Our target is a YgiT-type zinc finger protein from a Candidatus Lokiarchaeota archaeon: MRELFVSCPTCGIKKPIMIPKEVFTKKECGSIKIHVPSGIVCSDHQFVVFIDQSGLVRGYEKIDLIMATPPQKENKKY

We start from this antibody Fv, numbered sequentially along each chain: VH: QVQLQQSGAELVRPGTSVKMSCKAAGYTFTSYSIGWIKQRPGHGLEWIGDILPGDGLINYNEKFKVKATLTADTSSVTAYMQLSSLTSEDSAIYYCTREYALAFAYWGQGTLVTVSA VL: DIVMTQSPSSLAMSVGQKVTLSCKSSQSLLDSFSGQNYLAWYQQKPGQSPKMLVYFASNRASGVPDRFIGSGSGTDFTLTISSVQAEDLADYFCQQNSLTSYTFGAGTKLELK

Co-folded model of the target and the binder:
Amino acid sequence: MRELFVSCPTCGIKKPIMIPKEVFTKKECGSIKIHVPSGIVCSDHQFVVFIDQSGLVRGYEKIDLIMATPPQKENKKY
Amino acid sequence: QVQLQQSGAELVRPGTSVKMSCKAAGYTFTSYSIGWIKQRPGHGLEWIGDILPGDGLINYNEKFKVKATLTADTSSVTAYMQLSSLTSEDSAIYYCTREYALAFAYWGQGTLVTVSA
Amino acid sequence: DIVMTQSPSSLAMSVGQKVTLSCKSSQSLLDSFSGQNYLAWYQQKPGQSPKMLVYFASNRASGVPDRFIGSGSGTDFTLTISSVQAEDLADYFCQQNSLTSYTFGAGTKLELK
């Protein structure tokens, strides 16, 4: 297990996460994509963290919704 | 809304190179990977690789590591793929995708490449 | 490499029937850290690009009708279409994500009788 410091890209809460060392392949290039579910860093948000083979965080992808309701459309439109 | 507009069909000779484009719109270009997928009749779908624009992190499928080169230009909001040393095995439809949740959420319309002597 | 095996290779159905498509992986897709299965389903209609139906094995993508139901865990996954419509004529592909690569199944062709 290796410790990685991450920040929720939505709310900014920072916490360490523990990831298996096996994800680091020692390749010269490439990214590792780690899915962080809700409740790990903050209660409400999930995201993907992009890290390089040295373990440096290079970016984040927001996962915007957990089962968001589709936008309401006015049904009485003529 | 997310849109991916790919460049037009290519008719090229064996041994040459081709570079295709994928212009993105409707989202923050540097926040999501752009993936590339090959489709040939009878061969299904094959992942070529992906790129995180801006940062330049690139993953290649080992099968395509020599064949394909992925780049992105944040100023034009466009991802590119170049295929080198073309053979008939490279004749296919090539899709760009915007990745989401470790999957391919949005797809361009495809670029047909035909390699013919 | 993780091999994705889909069955059946083709299937002919009448409108209104229930369809169950199978996808099996050569290794477990359940990630112990997240508790998620990184398995997606795609629909490709003739002459069109693929469209994502399901991600994380069971999460329907935005705008996908409720009749599409992804389920399963580990190595065995299904896509169920509860009442097939004429517009569901397509090829259906499953896809796994490993940390290093993505692979697809060979697909299931759904036809109308």

The site lies largely on the target's strands, taking in K33, H35, F50, R58 and E61, along with nearby loops. Binder residues carry the prefix VH or VL, and residues without one belong to the target. Every structure and outcome here is computed, and none has been confirmed by experiment. Each round mutates the best design so far, which we call the reference.

## Round 1: VL S34I

VL S34, in CDR-L1, rests against P37. Against the reference, VL S34I is predicted to leave us a poorer binder. The mutant has no reliable pose, so we can only guess that a branched hydrophobic side chain fits badly here.

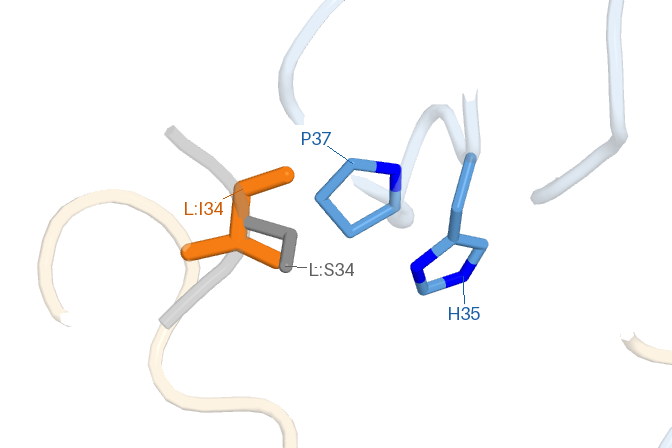
VL S34I near H35 and P37, with the old side chain gray, the new one orange and the target blue. These views use one predicted model apiece and draw its polar contacts as dashes; the text goes by what most predictions agree on, which may be fewer bonds.

## Round 2: VH S31N

VH S31, in CDR-H1, only grazes F50, Y60 and E61. After VH S31N, the modelled interface is plausibly less stable. The asparagine still brushes Y60 and E61 but no longer F50, too small a difference to explain the result.

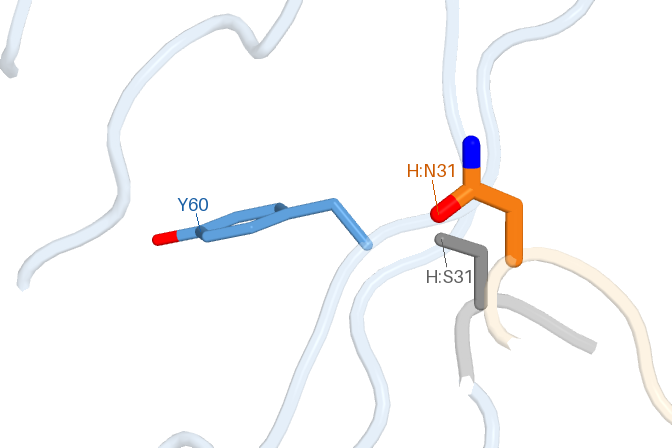
VH S31N near Y60.

## Round 3: VH L57Y

VH L57, in CDR-H2, leans on the target's S31 and R58. The prediction for VH L57Y is a large setback. No trustworthy pose emerges. Perhaps a rigid aromatic ring cannot settle into the space that suits leucine.

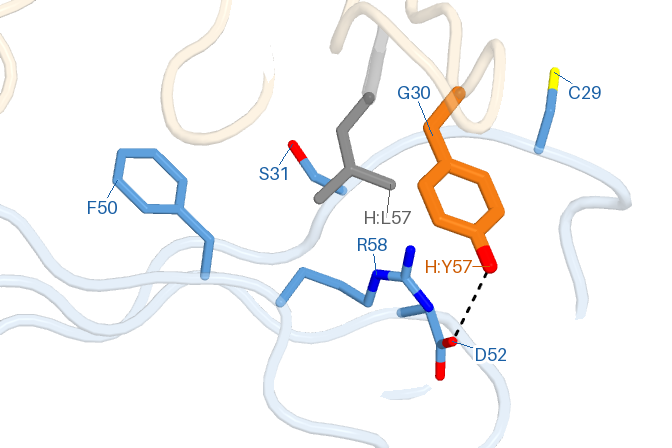
VH L57Y among the target's S31, F50 and R58.

## Round 4: VL Y38T

Consider VL Y38T, which removes a CDR-L1 tyrosine that lies against H35 and hydrogen-bonds to it. Predicted affinity is neither raised nor lowered. The threonine makes no lasting contact, but VL S34 now meets H35 and may compensate. We keep the tyrosine.

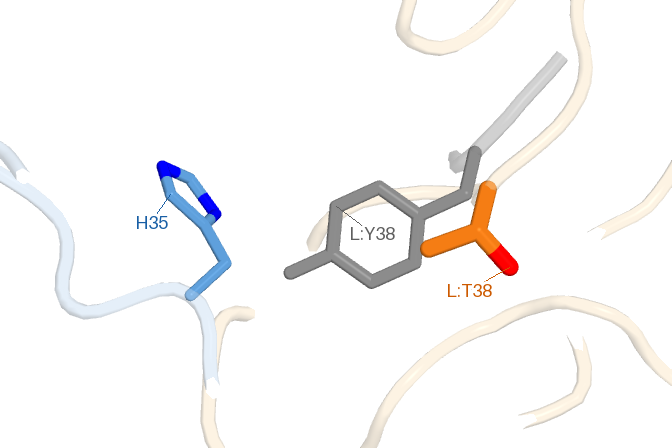
VL Y38T beside H35.

## Round 5: VL N59T

Let's talk about VL N59T, in CDR-L2, where the asparagine has no consistent contact with the target. The mutation is predicted to help binding. The threonine has no such contact either, so the interface offers no explanation. This design becomes the reference.

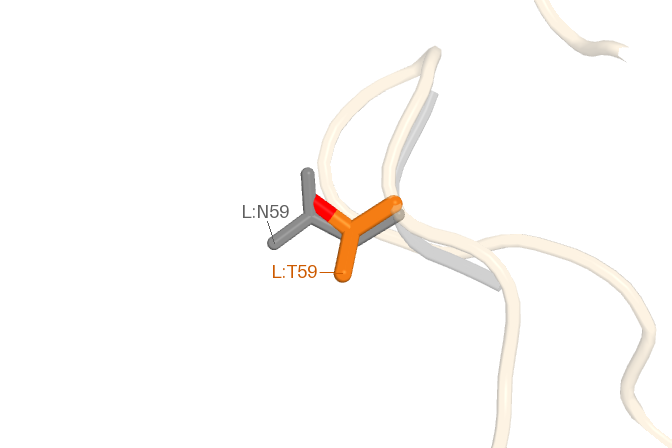
VL N59T, with no target residue close enough to draw.

## Round 6: VH Y100S

VH Y100, in CDR-H3, sits against I63 and hydrogen-bonds to the backbone of D64. VH Y100S is predicted to give us a better binder, and we carry it forward.

The pose shifts. The serine keeps the backbone bond, adds a hydrogen bond to the D64 side chain and touches L65. VH Y32 now meets K62 and D64, and VH R98 forms a salt bridge with D64, while VH N59 leaves G30. Removing the bulky ring probably lets this target loop settle closer, with polar partners around its aspartate.

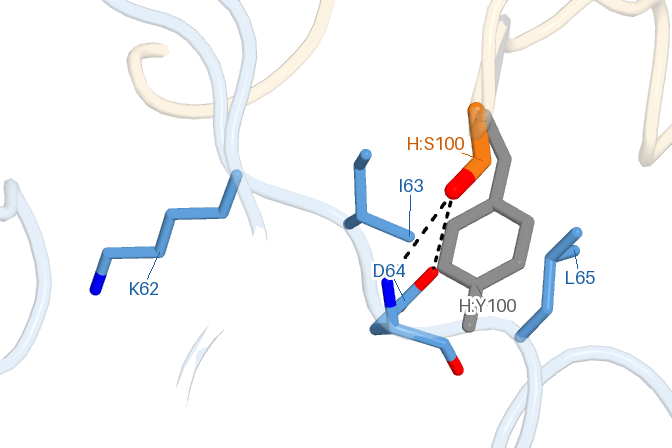
VH Y100S with K62, I63, D64 and L65, the old binder laid onto the new pose.

## Round 7: VL Y38L

VL Y38 still holds H35 through its ring and a hydrogen bond. After VL Y38L, the modelled interface is plausibly as stable as before. The leucine does not engage the target, but the pose shifts and VL S34 and VL Q36 close in on H35. As with threonine, neighbors seem able to cover for the tyrosine. The reference stands.

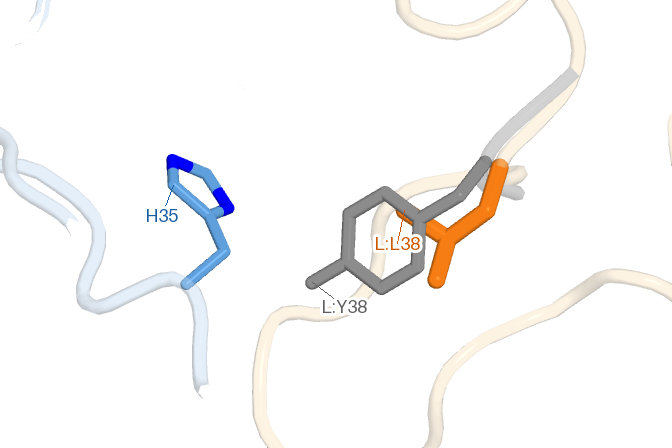
VL Y38L beside H35.

## Round 8: VH D50M

VH D50, in CDR-H2, forms a salt bridge with K33. Our computed verdict on VH D50M is a neutral change. The methionine lies against F50 instead, while VH L102 loses K33 and VL F33 loses V36. New hydrophobic contact may offset the losses, especially as VH E99 still pairs with K33. We keep the aspartate.

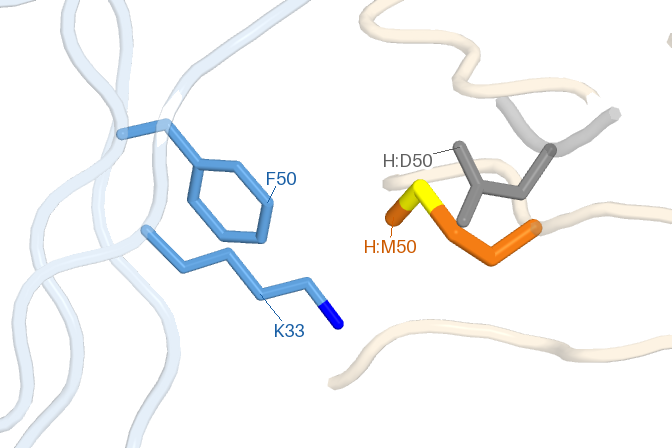
VH D50M with K33 and F50.

## Round 9: VH R98N

Consider VH R98N, which replaces the CDR-H3 arginine that has paired with D64 since round 6. Predicted affinity is lowered. The asparagine finds no regular partner, the pose shifts, and VH Y32 also loses D64. New contacts with I63 and K27 apparently cannot replace a long, positive side chain reaching that aspartate.

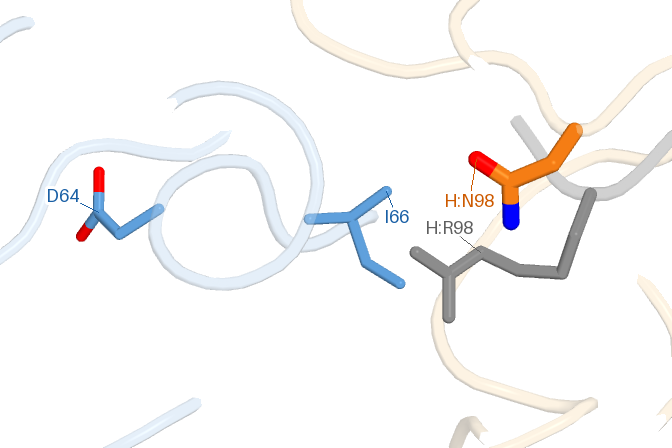
VH R98N near D64 and I66.

## Round 10: VL Q36L

Let's turn to VL Q36L, in CDR-L1, where the glutamine just skims H35. It is not expected to change binding. The leucine skims H35 too, so this position is probably too peripheral for the change in polarity to matter. We leave it behind.

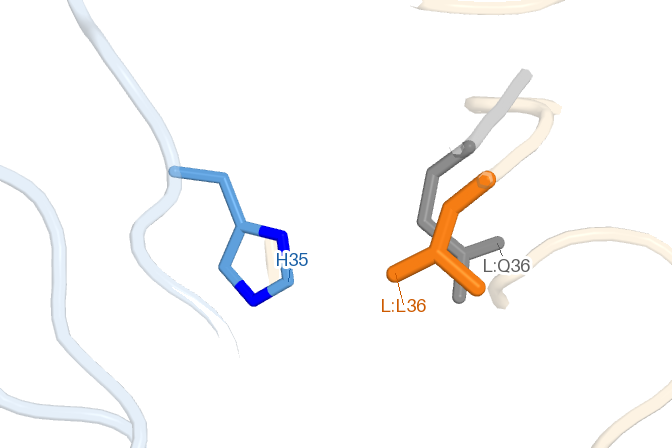
VL Q36L near H35.

## Round 11: VH S33T

VH S33, in CDR-H1, hydrogen-bonds to E61 through both backbone and side chain. VH S33T is predicted to leave the binder about as good as the reference. The pose shifts, and the threonine touches F50 in place of those bonds. This looks like an even trade of polar for hydrophobic contact, and the serine stays.

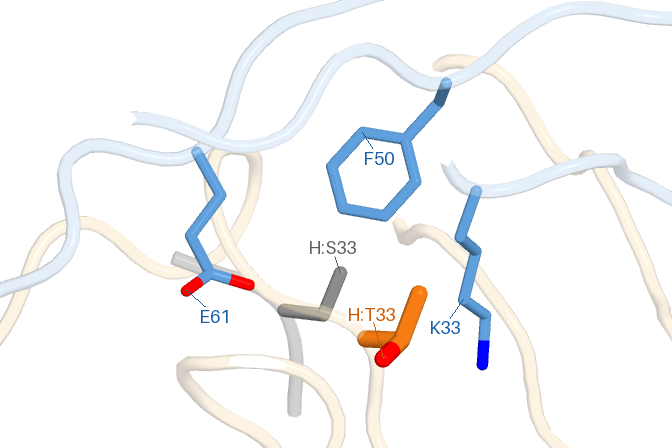
VH S33T with K33, F50 and E61.

## Round 12: VL T100I

VL T100, in CDR-L3, contacts I32. After VL T100I, the computed interface is plausibly just as stable. The isoleucine lies along K26 and K27 instead, and VH N59 gains a hydrogen bond to K27. One contact seems simply to replace another, so we keep the threonine.

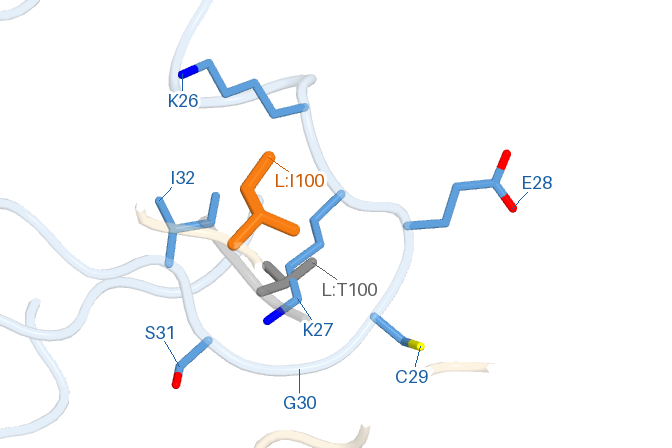
VL T100I beside the target stretch from K26 to I32.

## Round 13: VH D55Y

VH D55, in CDR-H2, began with a salt bridge to R58, but in the current reference it only brushes R58, G59 and Y60. The prediction for VH D55Y is an improvement, and it becomes the reference.

The tyrosine lies across G59 and Y60, while VH L52 gains E61 and VH Y32 gains I63. Glycine has no side chain, so it likely leaves a flat patch that a ring can cover, and the aspartate's charge had little left to contribute.

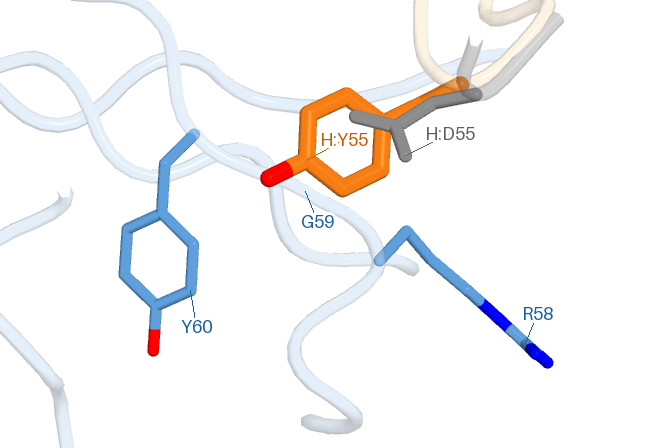
VH D55Y with R58, G59 and Y60.

## Round 14: VH A101P

Consider VH A101P, in CDR-H3, where the alanine makes glancing contact with I63 and L65. Modelled affinity falls. The proline only grazes I63, D64 and I66. Some contacts appear elsewhere, including a hydrogen bond from VH Y32 to D64, but VH S100 loses its bond to that side chain and VH Y55 leaves Y60. Proline's constrained backbone may disturb the loop's fit.

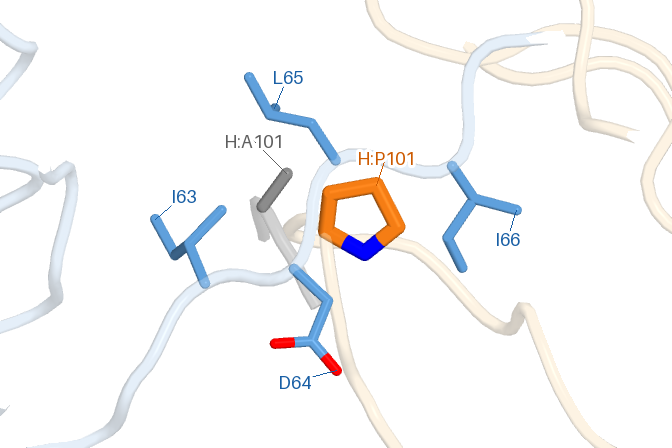
VH A101P beside I63, D64, L65 and I66.

## Round 15: VH L57F

Let's look at VH L57F, with the leucine now nestled against F50 and R58. The mutation is predicted to hurt binding. The phenylalanine keeps both partners and adds the target's S31, yet VH L52 loses E61, as does the backbone of VH S33, and VH Y32 loses I63. Together with round 3, this suggests that an aromatic ring here crowds the interface, even without a hydroxyl.

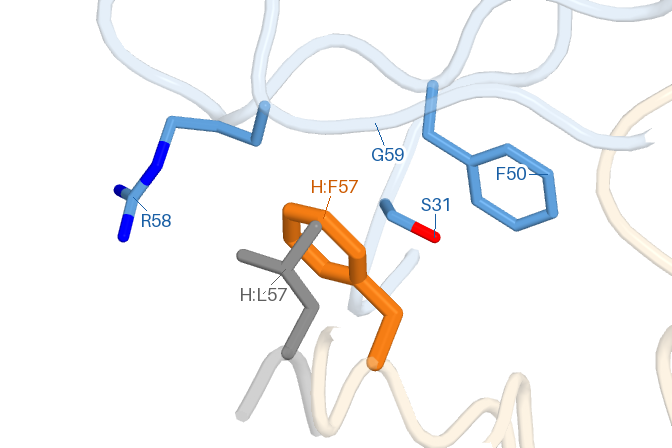
VH L57F with the target's S31, F50, R58 and G59.

## Round 16: VH S31H

VH S31 now sits against K62 and shares a backbone-to-backbone hydrogen bond with it. Against the reference, VH S31H is predicted to leave binding essentially unchanged. The histidine keeps both contacts and adds a hydrogen bond to K62, while VH Y32 loses I63, so gain and loss may cancel. The asparagine of round 2 was tried in an earlier pose, so we can draw no simple size rule. The serine stays.

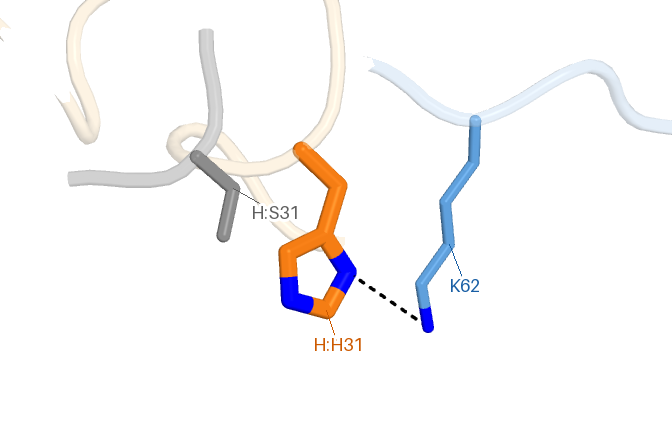
VH S31H beside K62.

## What this target wants

The best design comes from round 13 and carries VL N59T, VH Y100S and VH D55Y. Its modelled interface is confident, and it is predicted to bind far better than the starting design: VH: QVQLQQSGAELVRPGTSVKMSCKAAGYTFTSYSIGWIKQRPGHGLEWIGDILPGYGLINYNEKFKVKATLTADTSSVTAYMQLSSLTSEDSAIYYCTRESALAFAYWGQGTLVTVSA VL: DIVMTQSPSSLAMSVGQKVTLSCKSSQSLLDSFSGQNYLAWYQQKPGQSPKMLVYFASTRASGVPDRFIGSGSGTDFTLTISSVQAEDLADYFCQQNSLTSYTFGAGTKLELK

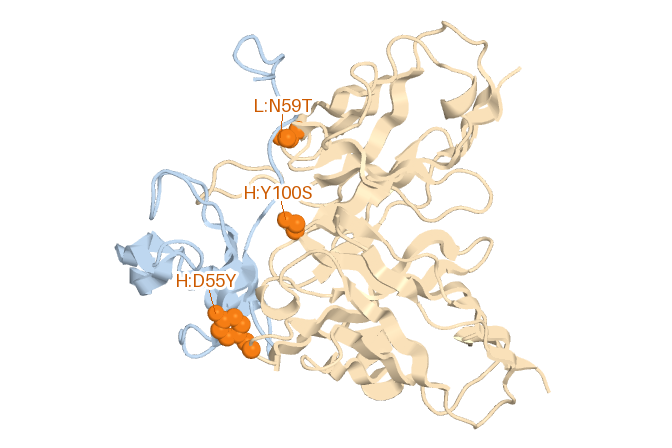
The final complex, with the target pale blue, the binder pale orange and the side chains that differ from the start as orange spheres.

The predictions favor a close fit to the target stretch from G59 to L65. That means a small polar residue at VH 100 and a positive arginine at VH 98 to hold D64, with an aromatic ring at VH 55 over G59 and Y60. Next door, they favor leucine at VH 57 against F50 and R58. They also prefer threonine at VL 59, for reasons the contacts do not reveal.

Elsewhere, VH D50, VH E99 and VL Y102 surround K33, and VL F33 covers a hydrophobic patch that includes I17, I34 and V36. Of these, only VH D50 is tested, and it tolerates methionine. The hydrogen bonds of VL Y38 and VH S33 also appear replaceable.

The predictions argue against aromatic rings at VH 57, asparagine at VH 98, proline at VH 101, and, at least in the starting design, isoleucine at VL 34 and asparagine at VH 31.